# Minibinder variants against bacterial tRNA (cytidine(34)-2'-O)-methyltransferase

Target, bacterial tRNA (cytidine(34)-2'-O)-methyltransferase: MFHVILVAPEIPPNTGNVIRLCANAGARLHLVEPLGFDLSAAQLRRAGMDYVDLAMVTVHADWAACRAMLKAEGAGRLFALTIKGTRPYARSGVSNATSPDFSPDDAFVFGSESSGLPANVLADIAPENRLRLPMMPSNRCLNLSNTVAIVVYEAWRQNGFAGGA

Starting binder: NPNRLPLPRVEAVLADVERMIRRLEAALAASSDRENRRALKKKIRELKGFRKEFRKDIREQRRAMQ

Backbone model:
Amino acid sequence: MFHVILVAPEIPPNTGNVIRLCANAGARLHLVEPLGFDLSAAQLRRAGMDYVDLAMVTVHADWAACRAMLKAEGAGRLFALTIKGTRPYARSGVSNATSPDFSPDDAFVFGSESSGLPANVLADIAPENRLRLPMMPSNRCLNLSNTVAIVVYEAWRQNGFAGGA
Amino acid sequence: NPNRLPLPRVEAVLADVERMIRRLEAALAASSDRENRRALKKKIRELKGFRKEFRKDIREQRRAMQ
Repeated sequence: MFHVILVAPEIPPNTGNVIRLCANAGARLHLVEPLGFDLSAAQLRRAGMDYVDLAMVTVHADWAACRAMLKAEGAGRLFALTIKGTRPYARSGVSNATSPDFSPDDAFVFGSESSGLPANVLADIAPENRLRLPMMPSNRCLNLSNTVAIVVYEAWRQNGFAGGA
Repeated sequence: NPNRLPLPRVEAVLADVERMIRRLEAALAASSDRENRRALKKKIRELKGFRKEFRKDIREQRRAMQ
């Protein structure tokens, strides 16, 4: 089971989309406070999330609590998705030696929409696990939920879409 | 009344929840840190609640198929 971690997410529609994505891809979702919004199980159910999806979402008080829970759940390597990553998230079709081969329990860490990953979070992630998505030259960033979807589906594809229809 | 997913989906999530409970109980038994133990106990209790609801949903779906 892949793990997705959103550190200090700020925008409710982005987090809502990630919750639905993780439910559809069978990924475990971790949210690390502070959240830029209120999130309750009752509000999620009123928004149409079923009780099965709620079981796979956990909110953590801080990064240290999240790391401890990831270890306890048997999560694999931590990968950061950051514009400062030096390693592409996926093979370009020219060479596969520069991109990671994802394992079934790997964890993908995403920063806040406005500030990216905090330094203490990034410091816990090996430099070779700091990944980037290629983009056309721009002053704009990809939407957080789009970035999560791209990475989760690539990792799932590499693992044969296990559990998928 | 509850939102209902297809039986195979609920069964797969139940299996994941049961695996997580076992992993977290093992981590709790090995942990001496007070805050980590509190967080693990809280999460285990929450997952056991979900396990109960999933088992109930599976029984109800199986009965409805007969």

All structures and effects here come from comparing computed predictions, and none is measured.

## D16Q+L47Y

The double mutant D16Q+L47Y ranks far lower than the starting design. Originally, D16 on binder helix 1 rests against target M1, while L47 on helix 2 only grazes target A55. The mutant cannot be placed reliably on the target, so its contacts are unknown. The lost charge or the bulkier tyrosine could be responsible, but the pair does not separate them. Neither is kept.

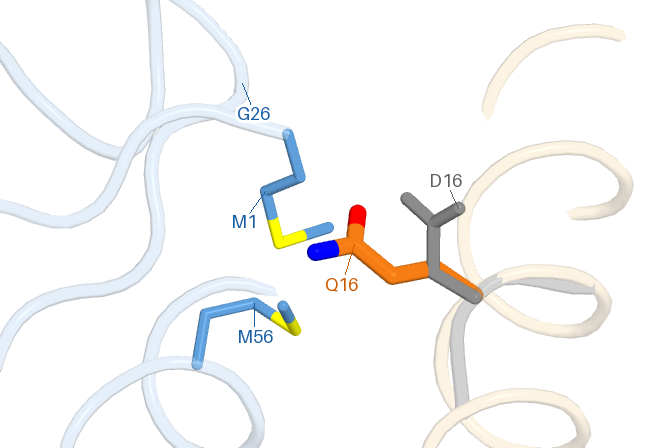
D16Q overlaid on the earlier pose near target M1, G26 and M56, with the old side chain gray, the new one orange and target residues blue. Each close-up shows one of several predicted models, with close polar atoms joined by dashes; the text goes by what most predictions agree on, which may be fewer bonds.

## L5P

L5P ranks about level with the starting design. In the binder's N-terminal loop, leucine lies against target D50 and V52. Proline keeps both and adds target Y51, while binder M20 picks up target E73. The rigid ring appears to fit, but the added contacts bring no clear advantage, and the starting design stays.

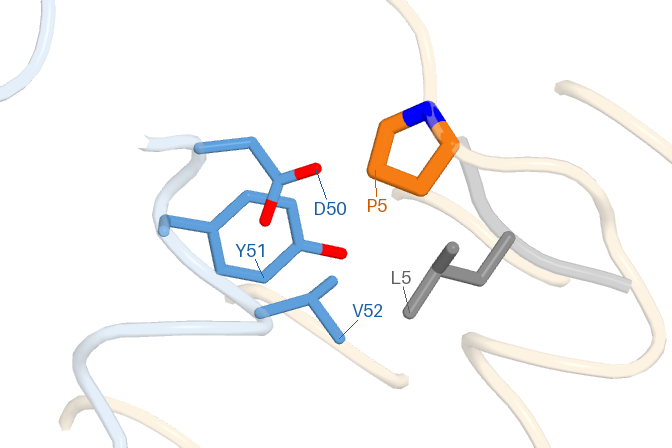
L5P beside target D50, Y51 and V52.

## R23D

Reversing a charge with R23D is computed to be neutral. The arginine, on binder helix 1, donates a hydrogen bond to the backbone of target E73, whereas aspartate forms a salt bridge with target R28. One polar interaction plausibly makes up for the other, letting either charge find a partner. The binder retains R23.

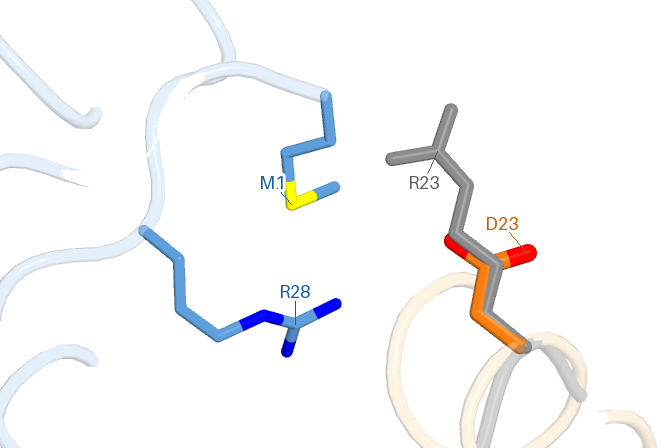
R23D near target M1 and R28, with the old binder overlaid on the new pose.

## L24I

L24I outperforms the starting design in silico by a wide margin. Both side chains reach from binder helix 1 to A72 and E73 on a target helix, so the contact partners do not explain the gain. Isoleucine is the same size as leucine but branches closer to the backbone, which may fit this surface more snugly. This mutant becomes the best design so far.

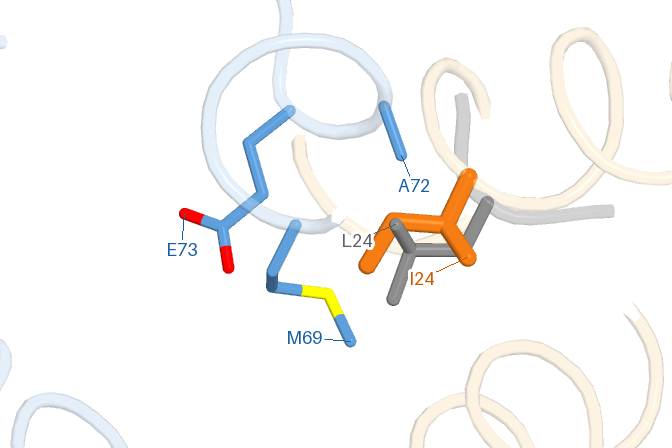
L24I with target M69, A72 and E73.

## L5P+E35R

Added to the I24 design, L5P+E35R is predicted to strengthen binding. Proline again extends the loop's contacts from target D50 and V52 to Y51. At position 35 on binder helix 2, neither glutamate nor arginine holds a consistent target contact in this comparison.

L5P alone was neutral, which makes a longer-range charge effect of R35 plausible. That comparison used the L24 background, however, so neither mutation can take sole credit. Both are carried forward.

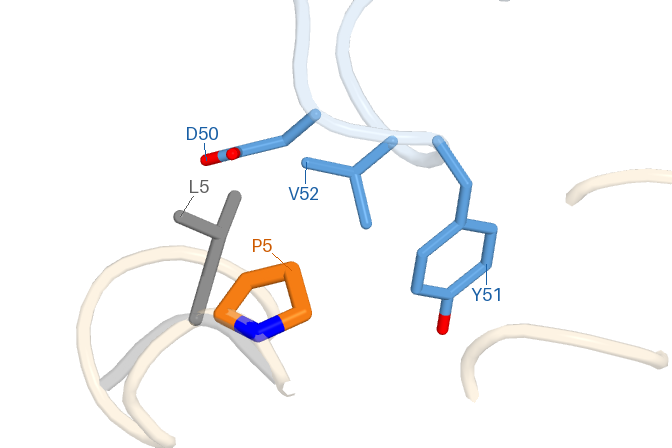
L5P from the double mutant, with target D50, Y51 and V52.

## I24N

I24N is computed to be highly unfavorable relative to the best design so far. Isoleucine sits against target A72 and E73, and with asparagine the prediction no longer settles on a bound arrangement. The two residues are broadly similar in size, so polarity is the likely problem: an amide is costly to bury without hydrogen-bond partners. The binder keeps I24.

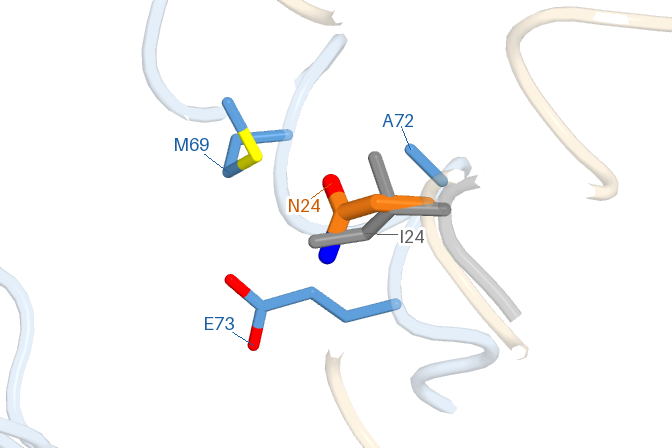
I24N superimposed on the earlier pose, next to target M69, A72 and E73.

## K43L

The K43L mutant severely underperforms in silico and is dropped. K43, on binder helix 2, hydrogen-bonds to target T58 and leans on target M69, although it also lies near the like charge of target R28. Leucine removes that repulsion, yet yields no dependable complex. The lysine's reach and hydrogen bond seem to be worth more than the nearby charge costs.

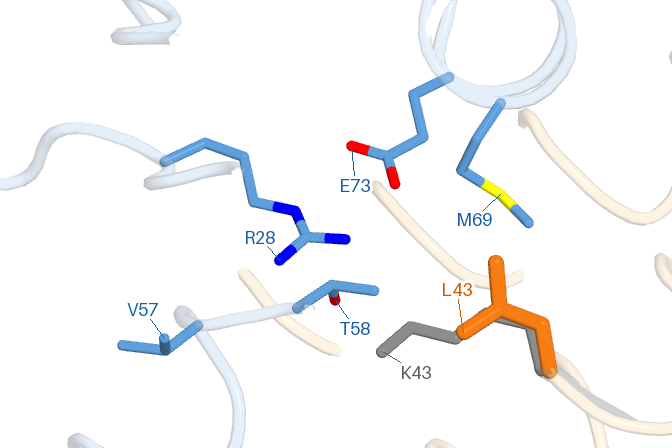
K43L placed on the earlier pose among target R28, V57, T58, M69 and E73.

## V13Y+K43T

Together, V13Y+K43T rank far below the best design so far. Binder V13 normally meets target V52 and M56, and binder K43 engages target T58 and M69. The mutant's placement is too uncertain to assign new contacts. Tyrosine may crowd the valine's site, and threonine may be too short to replace the lysine's hydrogen bond, but either could account for the loss. Both are discarded.

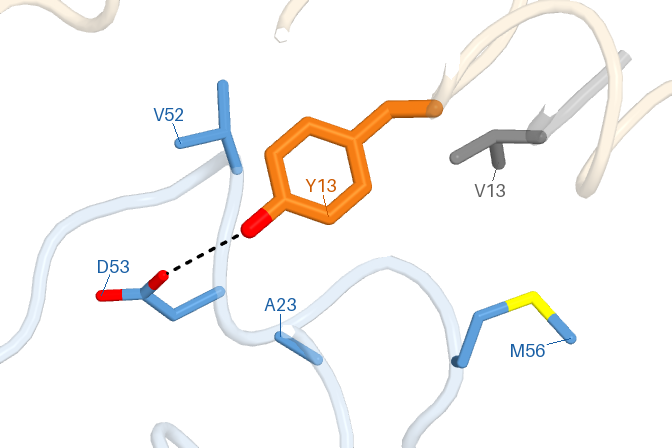
V13Y near target A23, V52, D53 and M56.

## F54H

F54H is predicted to weaken binding greatly. The phenylalanine on binder helix 2 spans target Y51, V52 and A55. Histidine retains only Y51, to which it also hydrogen-bonds. Nearby, binder F50 shifts from target L54 to Y51, and binder D57 loses its close fit against Y51. The new hydrogen bond apparently cannot repay the loss of broad nonpolar cover, so F54 stays.

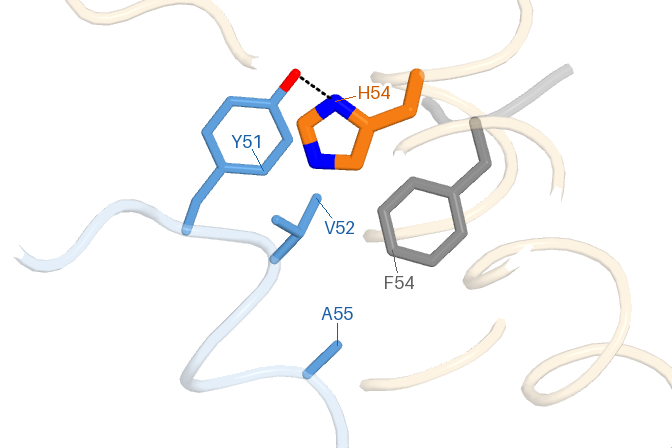
F54H facing target Y51, V52 and A55.

## V10E

With V10E, the design ranks much lower. The valine on binder helix 1 touches target V52, while glutamate finds no lasting partner. Binder F50 gains contact with V52, but binder P5 loses target D50 and Y51, and binder R23 loses a salt bridge to target D105. A carboxylate probably suits this nonpolar spot poorly, and the scattered changes suggest that the binder shifts as a whole. V10 is retained.

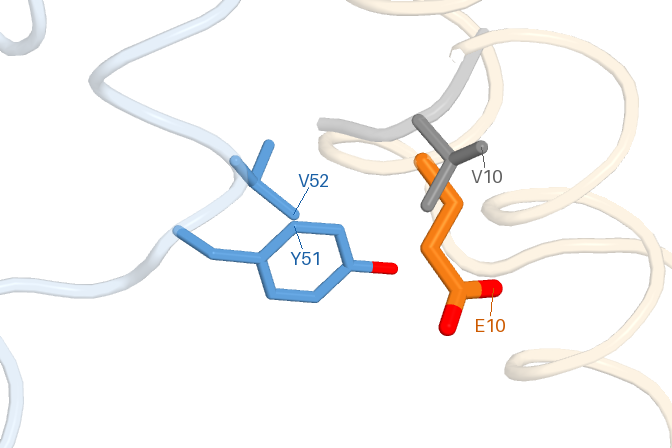
V10E beside target Y51 and V52.

## V13N

V13N leaves predicted binding essentially unchanged. Valine contacts target V52 and M56. Asparagine gives up M56 but stays against V52, and it hydrogen-bonds to that residue's backbone and to target D53. Unlike at binder position 24, the amide has identifiable partners, which may offset the lost nonpolar contact. With no net gain, the binder keeps V13.

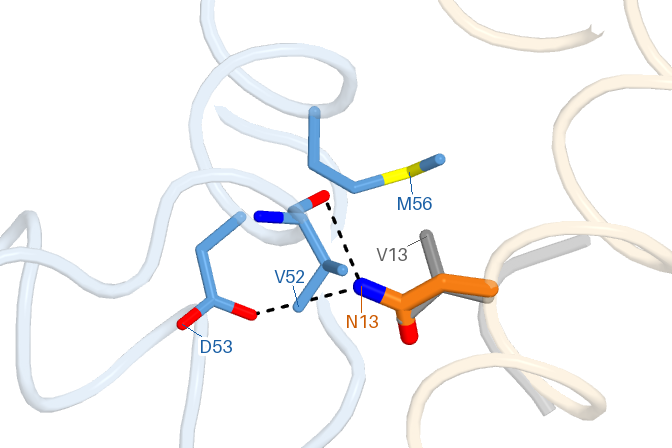
V13N with target V52, D53 and M56.

## I24M

I24M underperforms the best design so far in silico. Isoleucine contacts target A72 and E73, whereas methionine lies against M69 and E73. Since leucine and asparagine also rank below isoleucine, nonpolar character alone seems insufficient here, and a compact, β-branched shape may matter too. Methionine is not adopted.

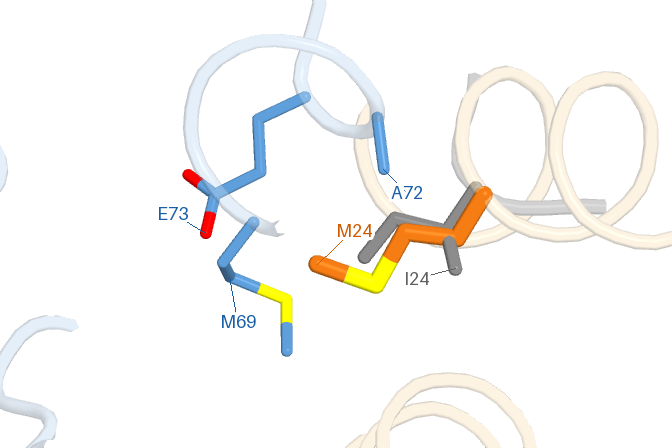
I24M alongside target M69, A72 and E73.

## R9D

The charge reversal R9D is computed to be strongly unfavorable. R9 on binder helix 1 forms a salt bridge with target D53, and the aspartate mutant has no trustworthy docked position. The likely cause is that an attractive pair is replaced by neighboring negative charges, with a much shorter side chain as well. R9 remains in the binder.

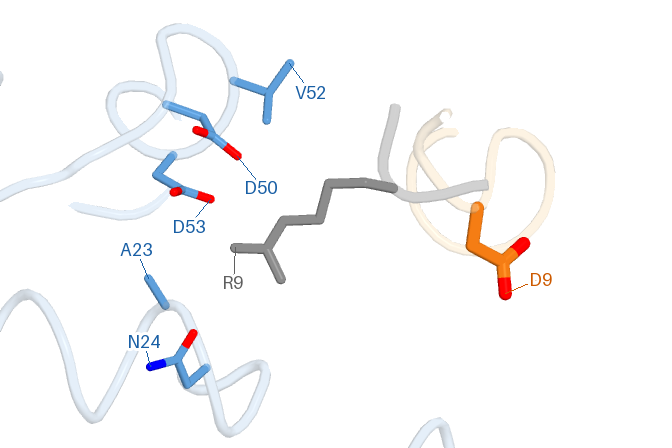
R9D overlaid on the earlier pose, with target A23, N24, D50, V52 and D53.

## L40F

L40F ranks higher than the best design so far. Leucine on binder helix 2 contacts target M69 and A72, and phenylalanine keeps both while extending to A68. Binder I24 also gains target M69 and binder K43 settles against target T58, although the salt bridge from binder R23 to target D105 is lost. The larger ring plausibly covers this alanine-rich helix face more fully. F40 is carried forward.

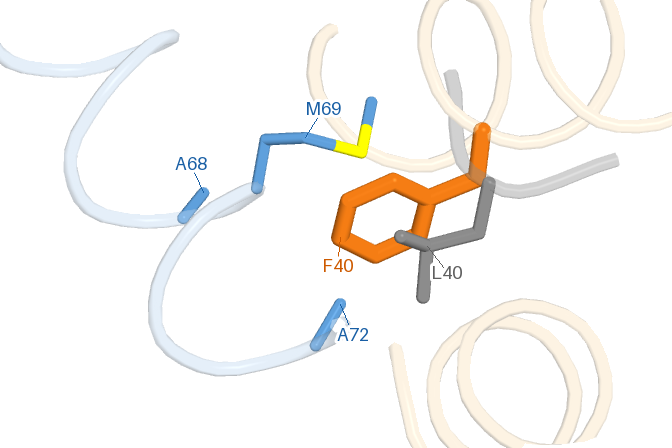
L40F against target A68, M69 and A72.

## F50Y

F50Y performs on a par with the F40 design in silico. On binder helix 2, either ring rests on target L54 and A55. The added hydroxyl makes no evident new interaction, suggesting that the shared aromatic ring does the work. The binder keeps F50.

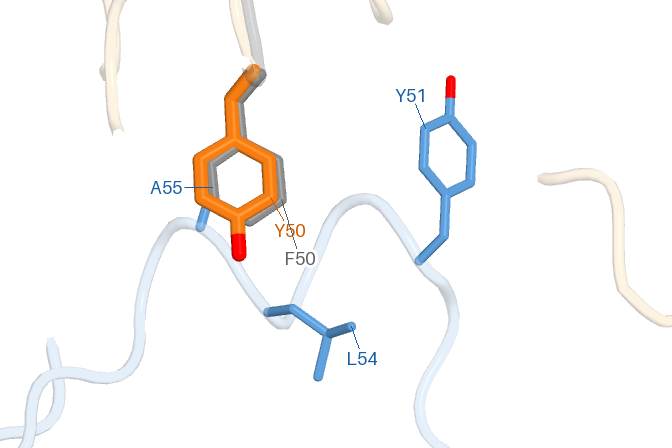
F50Y near target Y51, L54 and A55.

## A27M

A27M is predicted to weaken binding. Alanine on binder helix 1 touches target A72. Methionine adds target K71, and binder I24 regains contact with A72. These added contacts do not explain the decline, though confining a long, flexible side chain may carry a cost. A27 stays.

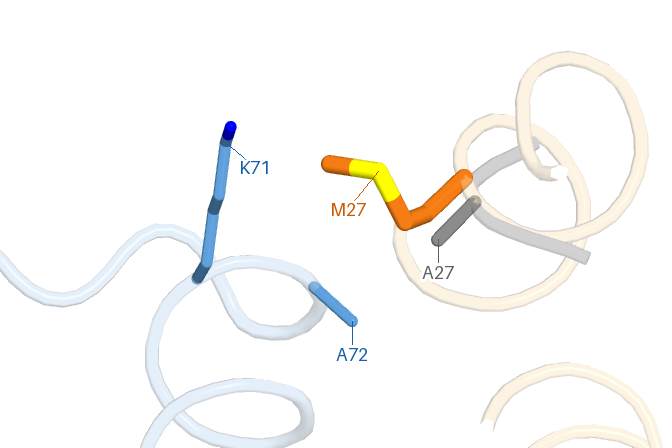
A27M next to target K71 and A72.

## Best design overall: L5P+L24I+E35R+L40F

The best design carries L5P+L24I+E35R+L40F. It ranks far higher than the start, and its interface is predicted with confidence.

Final binder: NPNRPPLPRVEAVLADVERMIRRIEAALAASSDRRNRRAFKKKIRELKGFRKEFRKDIREQRRAMQ

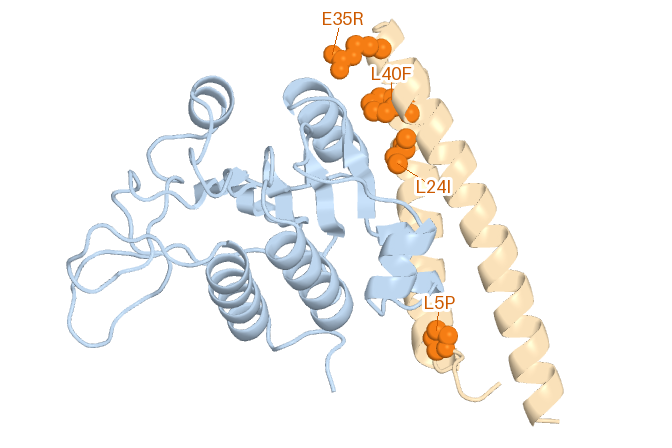
The final complex, with the target pale blue, the binder pale orange and the side chains from L5P, L24I, E35R and L40F as orange spheres.

## What the predictions favor against this target

The predictions favor a binder that covers two largely nonpolar patches. On the target helix bearing A68, M69, A72 and E73, shape appears decisive. Binder position 24 does best with isoleucine, ahead of leucine, methionine and asparagine. Position 40 prefers phenylalanine to leucine, while position 27 prefers alanine to methionine, so extra bulk helps only in the proper place.

On the patch spanning target Y51 to M56, the predictions favor phenylalanine at binder position 54 and a nonpolar residue such as valine at 10. Other binder positions there are more forgiving: 50 accepts phenylalanine or tyrosine, 13 accepts valine or a hydrogen-bonding asparagine, and 5 accepts leucine or proline.

Among polar contacts, the predictions favor keeping binder R9, which in the final model pairs with target D53 and hydrogen-bonds to the backbone of target A23, and binder K43, which hydrogen-bonds to target T58. Binder position 23 tolerates arginine or aspartate. The final model also shows binder R35 in a salt bridge with target D62, binder D16 and M20 against target M56, and binder D57 hydrogen-bonded to target Y51, but no mutant isolates their contributions.

The changes to avoid, by these predictions, are acidic residues at binder positions 9 and 10, polar replacements at 24 and 54, and leucine at 43, along with the combinations D16Q+L47Y and V13Y+K43T.